Mutating a minibinder against Streptomyces EACC1

The target is effector-associated constant component EACC1 from Streptomyces, or possibly one domain of it: MDVKLFIEKESGEDSRDVIELADDLKAELGHSCEGEIDLLFEEAQPGTAPGKGPMAMAGALLVRLGESEGPVGLLRSLFSWLARTDRAVEISVNGVEMKLTRSTPEQQERIVQAVLERIAAGS

The starting binder is a helical miniprotein of 68 residues: SQIKEDADEIEFIFQKMAEHTKNPNLKKEIEKTIEEIEKIKNLPDKELEEPMKILKKKMKKYMKLMKQ

In silico complex, binder last:
């Protein structure tokens, strides 16, 4: 199962800033995920904050969860990273997107259940 | 200068691509391009405009190849 993560760029950042953030997130998720995590080299989507520099790169990851691997470890590490960095990440699962920010334990539980429901609907 | 800062940014992106690609031929091609960036940074800013266009084209090429 493929999960895409897109780090929202903040105003004034260039491609180096978001790519370093994506690398940092990859390292954090690598502690929790059995599957492969790949840095994606894509142009930023229209409508994101304007970047500096010669091109607008997205800070994006592709997470390939193992067949028996659930999303809880991924989400737990993602919540921790969001709390540490105070960033926003768009998560895409089975074509359904949601924006995640620093969250309370109650919000985290609801997000976990929503992701599990999307995965179950796709099977 | 701004154009040399842009070259530094492109070089960084290429370094990350080379680090993360699983394609050894693509890795070697990107590494050669990084060497060329180091050479052209010593040129006056006016002489960098055409090389910069070439580097931006290579960026789009490598982005497509990274998806394979």
């Amino acid at each position: 199962m493929d999960v895409k993560l897109f780090i929202e760029k903040e105003s004034g950042e260039d491609s180096r800033d978001v790519i370093e953030l994506a690398d940092d997130l990859k390292a954090e998720l690598g502690h929790s995920c059995e599957g492969e995590i790949d840095l994606l080299f894509e142009e930023a989507q229209p409508g994101t904050a304007p970047g500096k520099g010669p091109m607008a790169m997205a800070g994006a990851l592709l997470v390939r969860l193992g067949e028996s691997e659930g999303p809880v470890g991924l989400l737990r590490s993602l919540f921790s990273w969001l709390a540490r960095t105070d960033r926003a990440v768009e998560i895409s699962v089975n074509g359904v997107e949601m924006k995640l920010t620093r969250s309370t334990p109650e919000q985290q539980e609801r997000i976990v259940q929503a992701v599990l429901e999307r995965i179950a609907a796709g099977s | 200068s701004q154009i040399k800062e842009d070259a530094d940014e492109i070089e960084f992106i290429f370094q990350k691509m080379a680090e993360h690609t699983k394609n050894p031929n693509l890795k070697k091609e990107i590494e050669k391009t990084i060497e060329e960036i180091e050479k052209i940074k010593n040129l006056p800013d006016k002489e960098l405009e055409e090389p910069m266009k070439i580097l931006k084209k290579k960026m789009k090429k490598y982005m497509k190849l990274m998806k394979q």

The site on the target spans a helix (Ser15, Arg16, Ile19, Glu20, Asp23), strand residues (Glu36, Asp38, Leu39) and loops carrying Asp14, Phe41 to Glu43, and Gly51 to Met57. The binder faces it mainly with helices 1 and 3. Every structure and outcome here is a model's prediction, untested in the lab.

1. What happens with I10M and N42G together? The binder's Ile10, in helix 1, rests on target Pro54, while its loop residue Asn42 makes no lasting contact. Result: the pair is predicted to be harmless but no help, and is not kept. Met10 still meets Pro54, suggesting that either hydrophobic side chain serves.

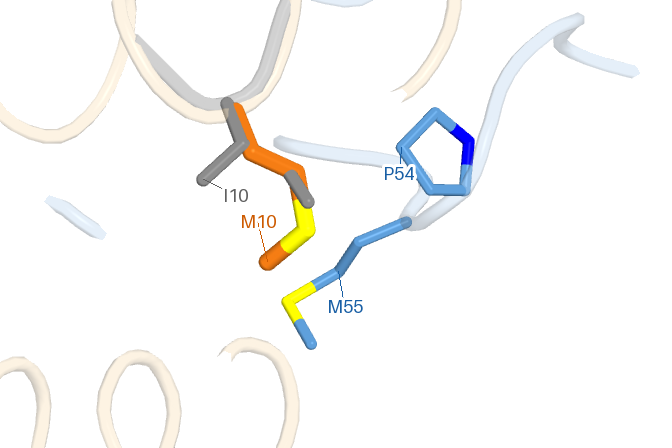
I10M beside target Pro54 and Met55, with the old side chain gray, the new one orange and target residues blue. The close-ups each come from a single predicted structure, whose polar contacts are dashed; a bond that most other predictions lack is treated as absent in the text.

2. What does K16D do? Lys16, in binder helix 1, lies against target Ile19 and Phe41 and forms a salt bridge with Asp23. Result: the variant is far less likely to bind, by the model. Asp16 keeps both hydrophobic neighbors but puts a negative charge beside Asp23, probably turning attraction into repulsion.

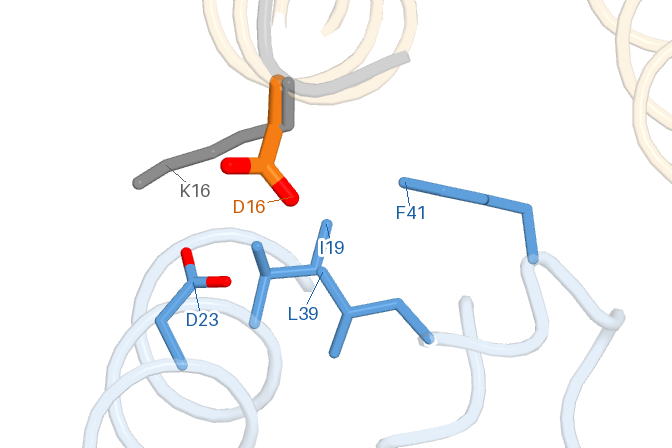
K16D with target Ile19, Asp23, Leu39 and Phe41.

3. How does D6E fare? It lengthens Asp6, an acid in binder helix 1 that touches target Pro54. Result: the modelled chance of binding is about the same, and the start remains the best design so far. Glu6 keeps the contact, though binder Ile10 and Lys56 lose theirs with the same proline.

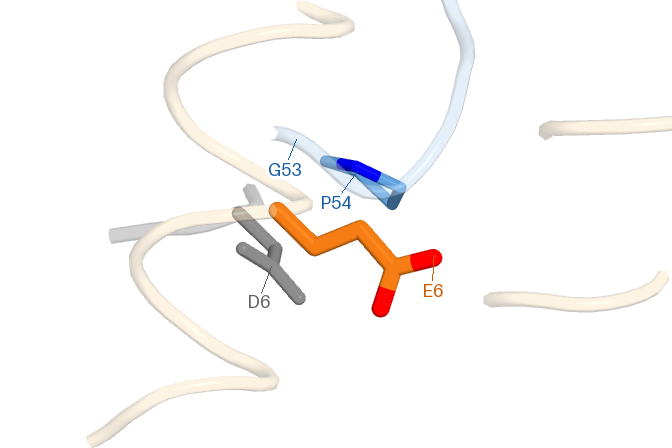
D6E near target Gly53 and Pro54.

4. What about an aromatic ring in helix 3, through M63Y? Binder Met63 nestles among target Phe41, Glu42, Glu43 and Met57. Result: the mutation is predicted to be harmful. Tyr63 trades Glu42 for Met55 and keeps the rest. A rigid ring may fit these loops less well than flexible methionine.

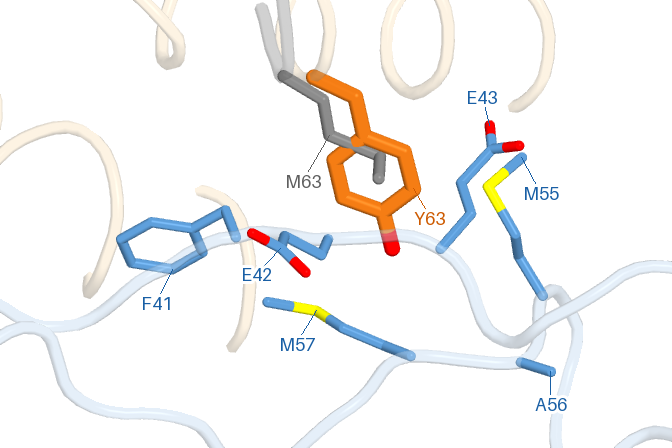
M63Y among target Phe41, Glu42, Glu43, Met55 and Met57.

5. What follows from E9R plus F12G in helix 1? Binder Glu9 touches target Asp14, Ser15, Arg16 and Pro54, and hydrogen bonds to Ser15's backbone and side chain. Binder Phe12 covers target Arg16, Ile19 and Glu20. Result: binding is much less likely, by the model, which cannot place the binder reliably. The charge reversal, the lost ring or glycine's tendency to loosen helices could each contribute.

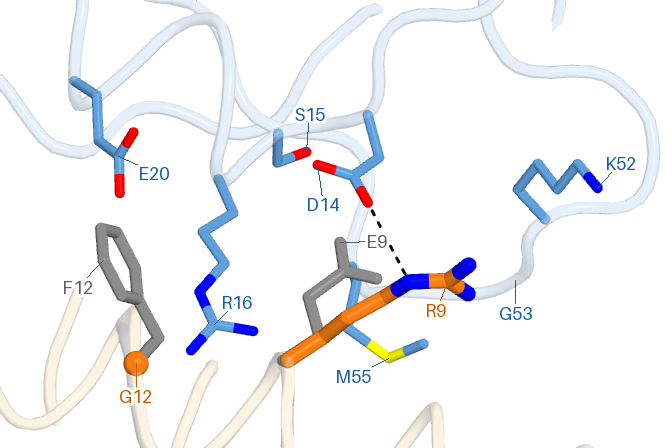
E9R and F12G with target Asp14, Ser15, Arg16 and Glu20.

6. And E9T alone? This removes the charge that binder Glu9 holds near target Asp14, along with the group that bonds to Ser15. Result: it is predicted to be very harmful. Thr9 touches only Pro54, and is probably too short to reach the start of the target helix.

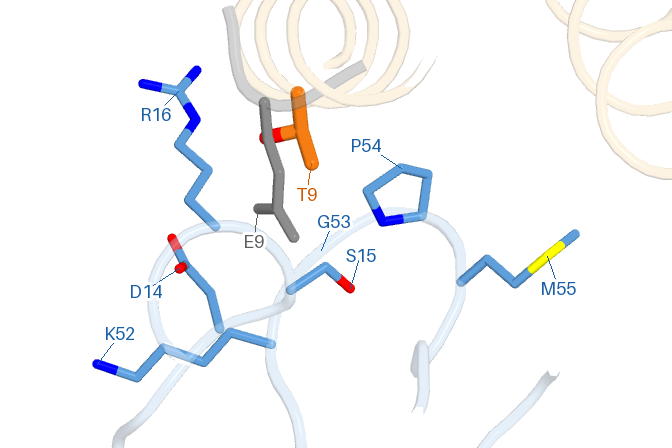
E9T with target Asp14, Ser15, Arg16 and Pro54.

7. What do two valines, D6V and K67V, bring? Binder Asp6 sits on target Pro54, and Lys67, in helix 3, only grazes target Glu42. Result: by the model, this variant is less likely to bind. Val6 still meets Pro54, but binder Glu9 no longer does, and Val67 has no stable partner. Valine's poor fit in helices may matter at either position.

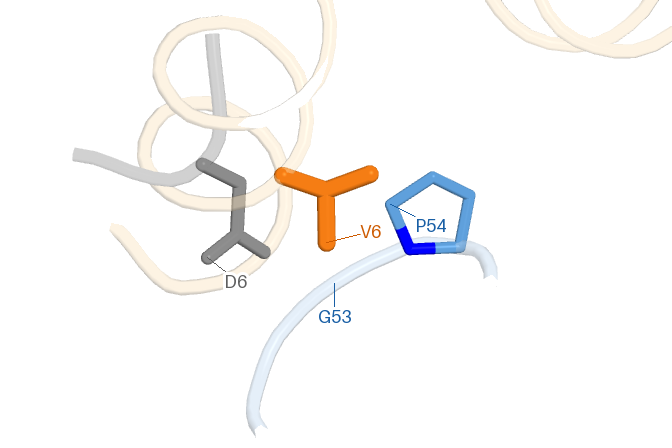
D6V beside target Gly53 and Pro54.

8. How does E9K compare? Binder Glu9 bonds to target Ser15 next to the like-charged Asp14, and lysine reverses its charge. Result: the swap is predicted to be harmful. Lys9 contacts target Asp14, Arg16 and Met55 but loses the Ser15 hydrogen bonds, while binder Asp6 and Ile10 leave Pro54. Its longer reach may explain why it costs less than threonine.

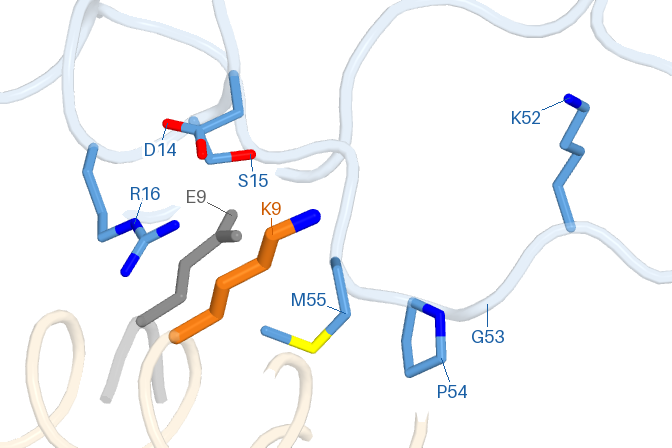
E9K with target Asp14, Ser15, Arg16 and Met55.

9. What changes with K22H? Lys22, in a binder loop, forms salt bridges with target Glu36 and Asp38, close to the positive Arg64. Result: the mutation is predicted to be harmless, with no gain, and is left behind. His22 just brushes Asp38. The bridges may be worth little, or losing them may be offset by less repulsion from Arg64.

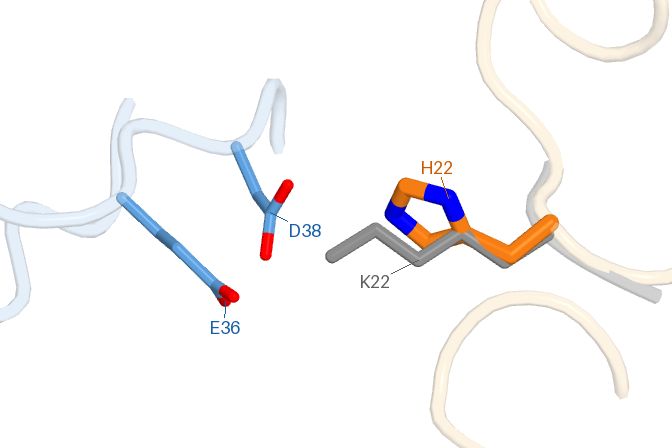
K22H near target Glu36 and Asp38.

10. What does reversing a charge in helix 3 with K56E do? Binder Lys56 leans on target Pro54. Result: the variant is about as likely to bind, by the model, and is not adopted. Glu56 hardly reaches the proline, so that contact seems to contribute little in the starting design.

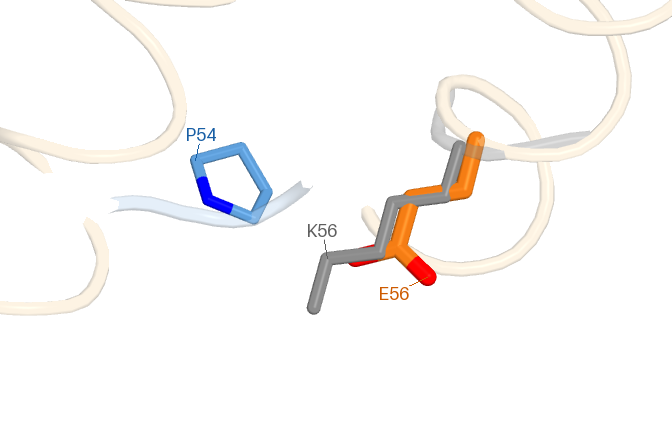
K56E beside target Pro54.

11. How do E5V and K56R fare together? Glu5, in binder helix 1, forms a salt bridge with target Arg16, and binder Lys56 touches Pro54. Result: the combination is predicted to be harmful. Both new side chains only skim those partners. The lost bridge is a plausible cause, though neither mutation is tested alone.

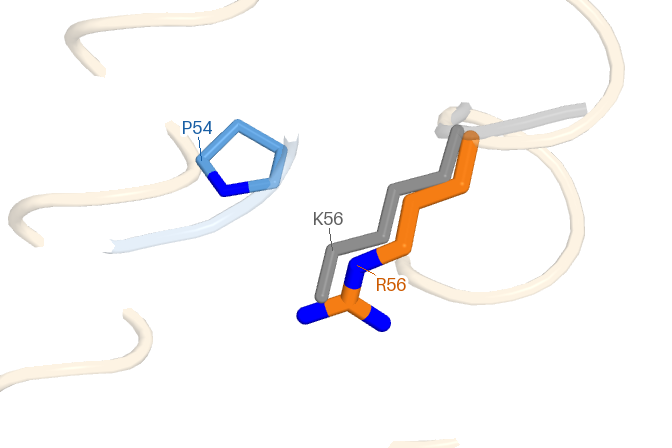
K56R beside target Pro54.

12. What if K16R exchanges one base for another? Binder Lys16 pairs with target Asp23 while lying along Ile19 and Phe41. Result: the model makes binding less likely. The arginine keeps the salt bridge and Phe41 but loses Ile19, suggesting that shape matters here as well as charge.

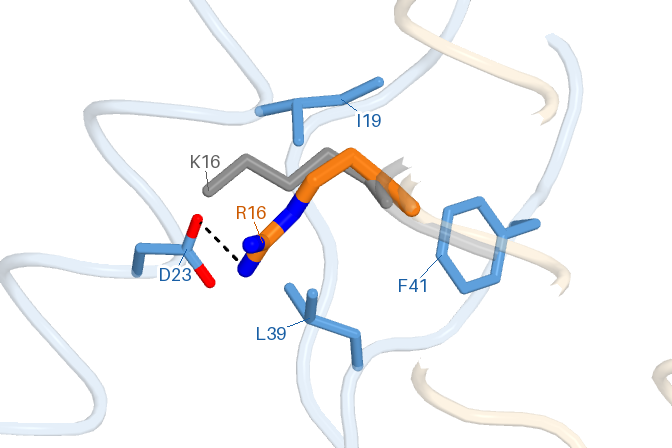
K16R with target Ile19, Asp23, Leu39 and Phe41.

13. What comes of F12L with M63R? Binder Phe12 spans target Arg16, Ile19 and Glu20, and binder Met63 meets Phe41 to Glu43 and Met57. Result: the pair is predicted to be very harmful. Leu12 retains only Arg16, and Arg63 gains a salt bridge with Glu43 but loses Glu42 and Met57. Poorer packing at either site may outweigh the new bridge.

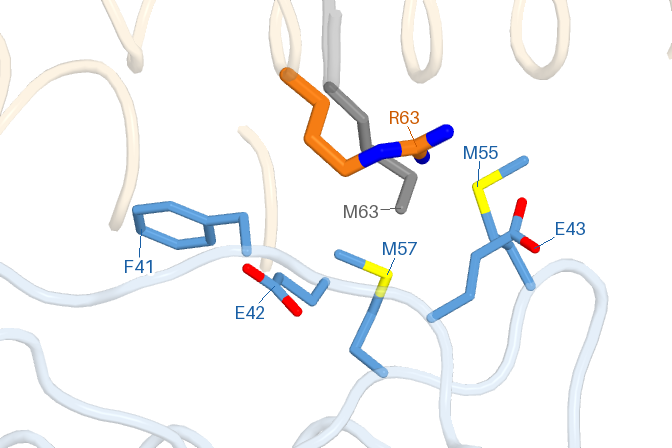
M63R among target Phe41, Glu42, Glu43, Met55 and Met57.

14. What does I10E do? It puts an acid in place of the binder's hydrophobic Ile10, which rests on target Pro54. Result: the variant is more likely to bind, by the model, and becomes the best design so far. Glu10 still touches Pro54, and binder Lys56 now hydrogen bonds to the backbone of target Gly51 and Gly53, although Glu9 loses its packing against Ser15. The new acid may help orient Lys56 toward the target loop.

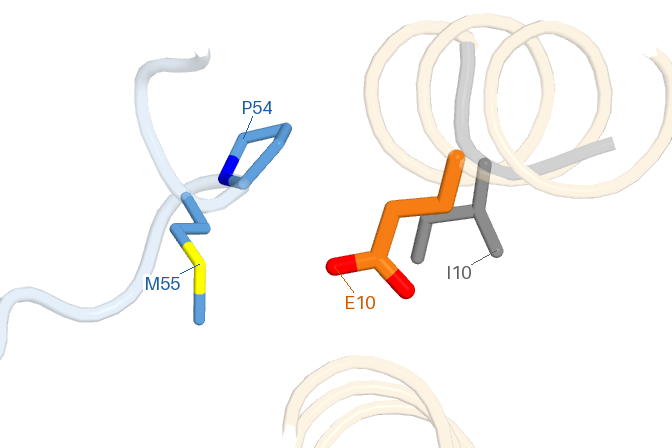
I10E beside target Pro54 and Met55.

15. With I10E carried forward, what does E9D do? In this design binder Glu9 touches target Asp14, Arg16 and Pro54, and aspartate is one carbon shorter. Result: binding becomes far less likely, by the model. Asp9 forms a salt bridge with Arg16, but binder Glu5 loses its own. The shorter acid also gives up the packing while staying near Asp14, so charge alone appears insufficient.

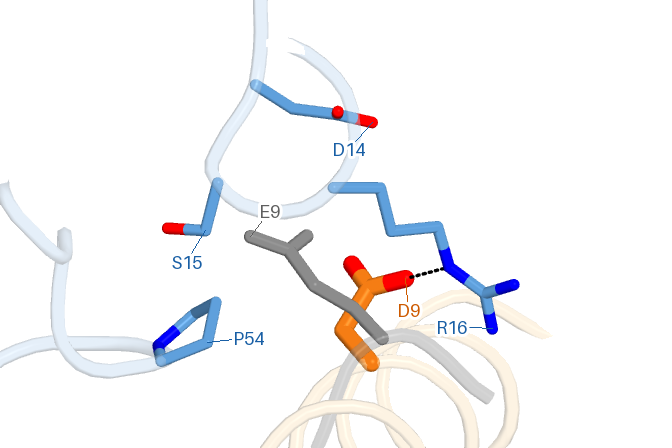
E9D with target Asp14, Ser15, Arg16 and Pro54.

16. What about E9W? A large aromatic replaces binder Glu9 among target Asp14, Arg16 and Pro54. Result: the mutation is predicted to be very harmful. No dependable bound arrangement emerges, so there are no new contacts to read. Tryptophan may be too bulky for this largely polar spot.

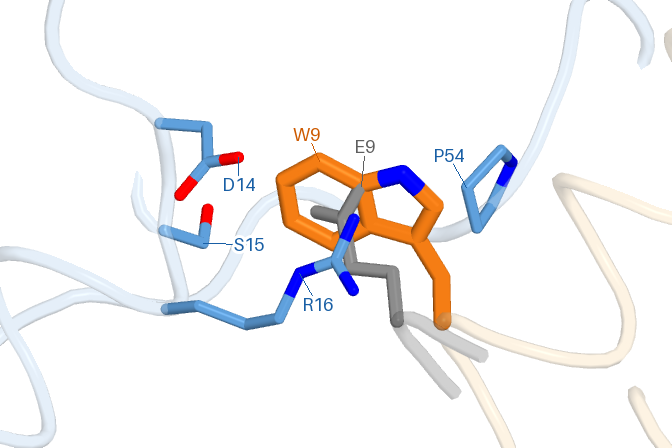
E9W with target Asp14, Ser15, Arg16 and Pro54.

17. How do H20A and M59L fare? His20, in binder helix 1, hydrogen bonds to target Asp23 and touches Lys26, Leu39 and Phe41. Met59, in helix 3, lies against target Met55. Result: the pair is predicted to be helpful, and joins I10E in the best design so far. Ala20 keeps only Phe41 and Leu59 stays on Met55, while binder Lys16 gains Leu39 and Glu9 regains Ser15. Small, helix-friendly alanine may let its neighbors settle closer, but the gain could come from either mutation.

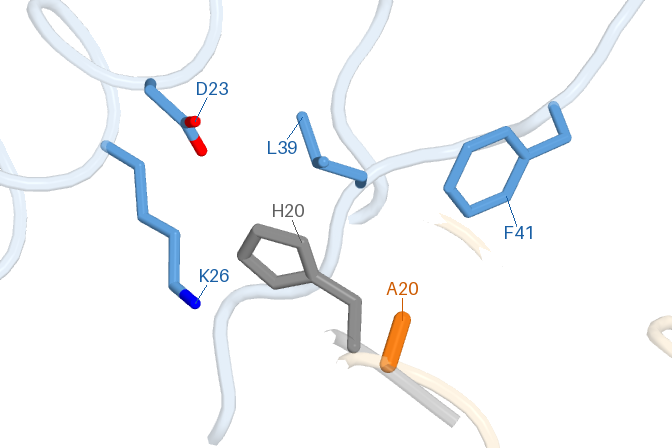
H20A with target Asp23, Lys26, Leu39 and Phe41.

18. What does K16F do to this design? Binder Lys16 now contacts three hydrophobic target residues, Ile19, Leu39 and Phe41, besides pairing with Asp23. Result: the variant is much less likely to bind, by the model, and its position on the target is uncertain. Phenylalanine cannot make the salt bridge, and its ring may not fit where the slender lysine does.

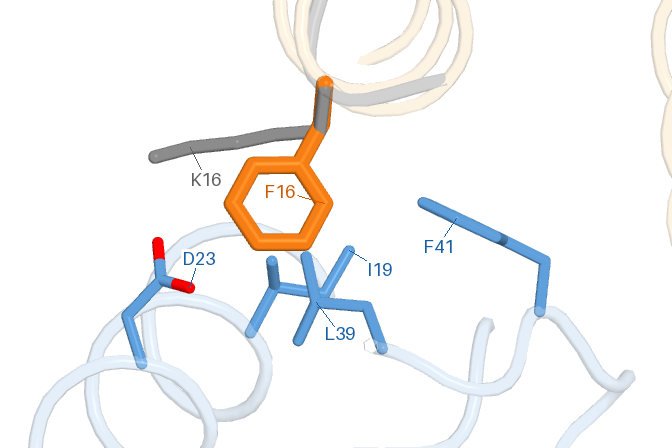
K16F laid onto the earlier design's pose, with target Ile19, Asp23, Leu39 and Phe41.

The best design overall carries I10E, H20A and M59L, has a confidently modelled interface, and is predicted to be more likely to bind than the start: SQIKEDADEEEFIFQKMAEATKNPNLKKEIEKTIEEIEKIKNLPDKELEEPMKILKKKLKKYMKLMKQ

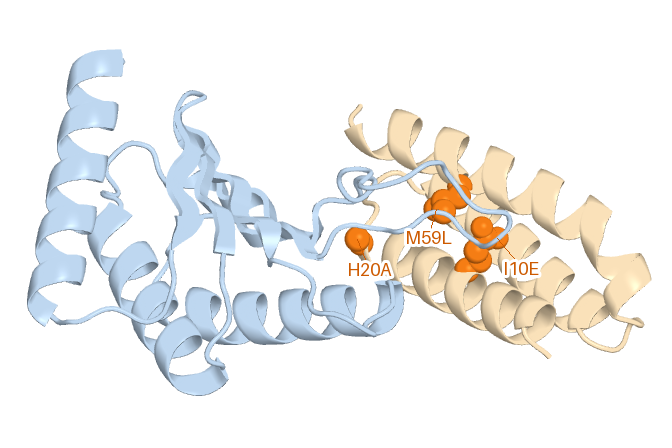
The final complex, with the target pale blue, the binder pale orange and side chains that differ from the start as orange spheres.

What does this target want from a binder? The predictions most clearly favor two residues on binder helix 1. Position 9 suits glutamate, which can reach target Ser15 while packing against Asp14, Arg16 and Pro54. Position 16 suits lysine, whose chain lies along Ile19, Leu39 and Phe41 and whose tip pairs with Asp23. Every replacement tried at either position is predicted to hurt, even those that preserve the charge.

The model also prefers flexible methionine to tyrosine at binder position 63, next to target Phe41 and Met57. The binder's aromatic Phe12 and acidic Glu5 look worth keeping, though that evidence comes from paired mutations, as does the caution against valines at 6 and 67. The predicted gains come from glutamate at 10, beside the target's Pro54 loop, and from alanine at 20 together with leucine at 59. Positions 6, 22 and 56 each tolerate a polar substitution. The predictions argue against trading close packing for a new salt bridge, since both variants that do so fare far worse.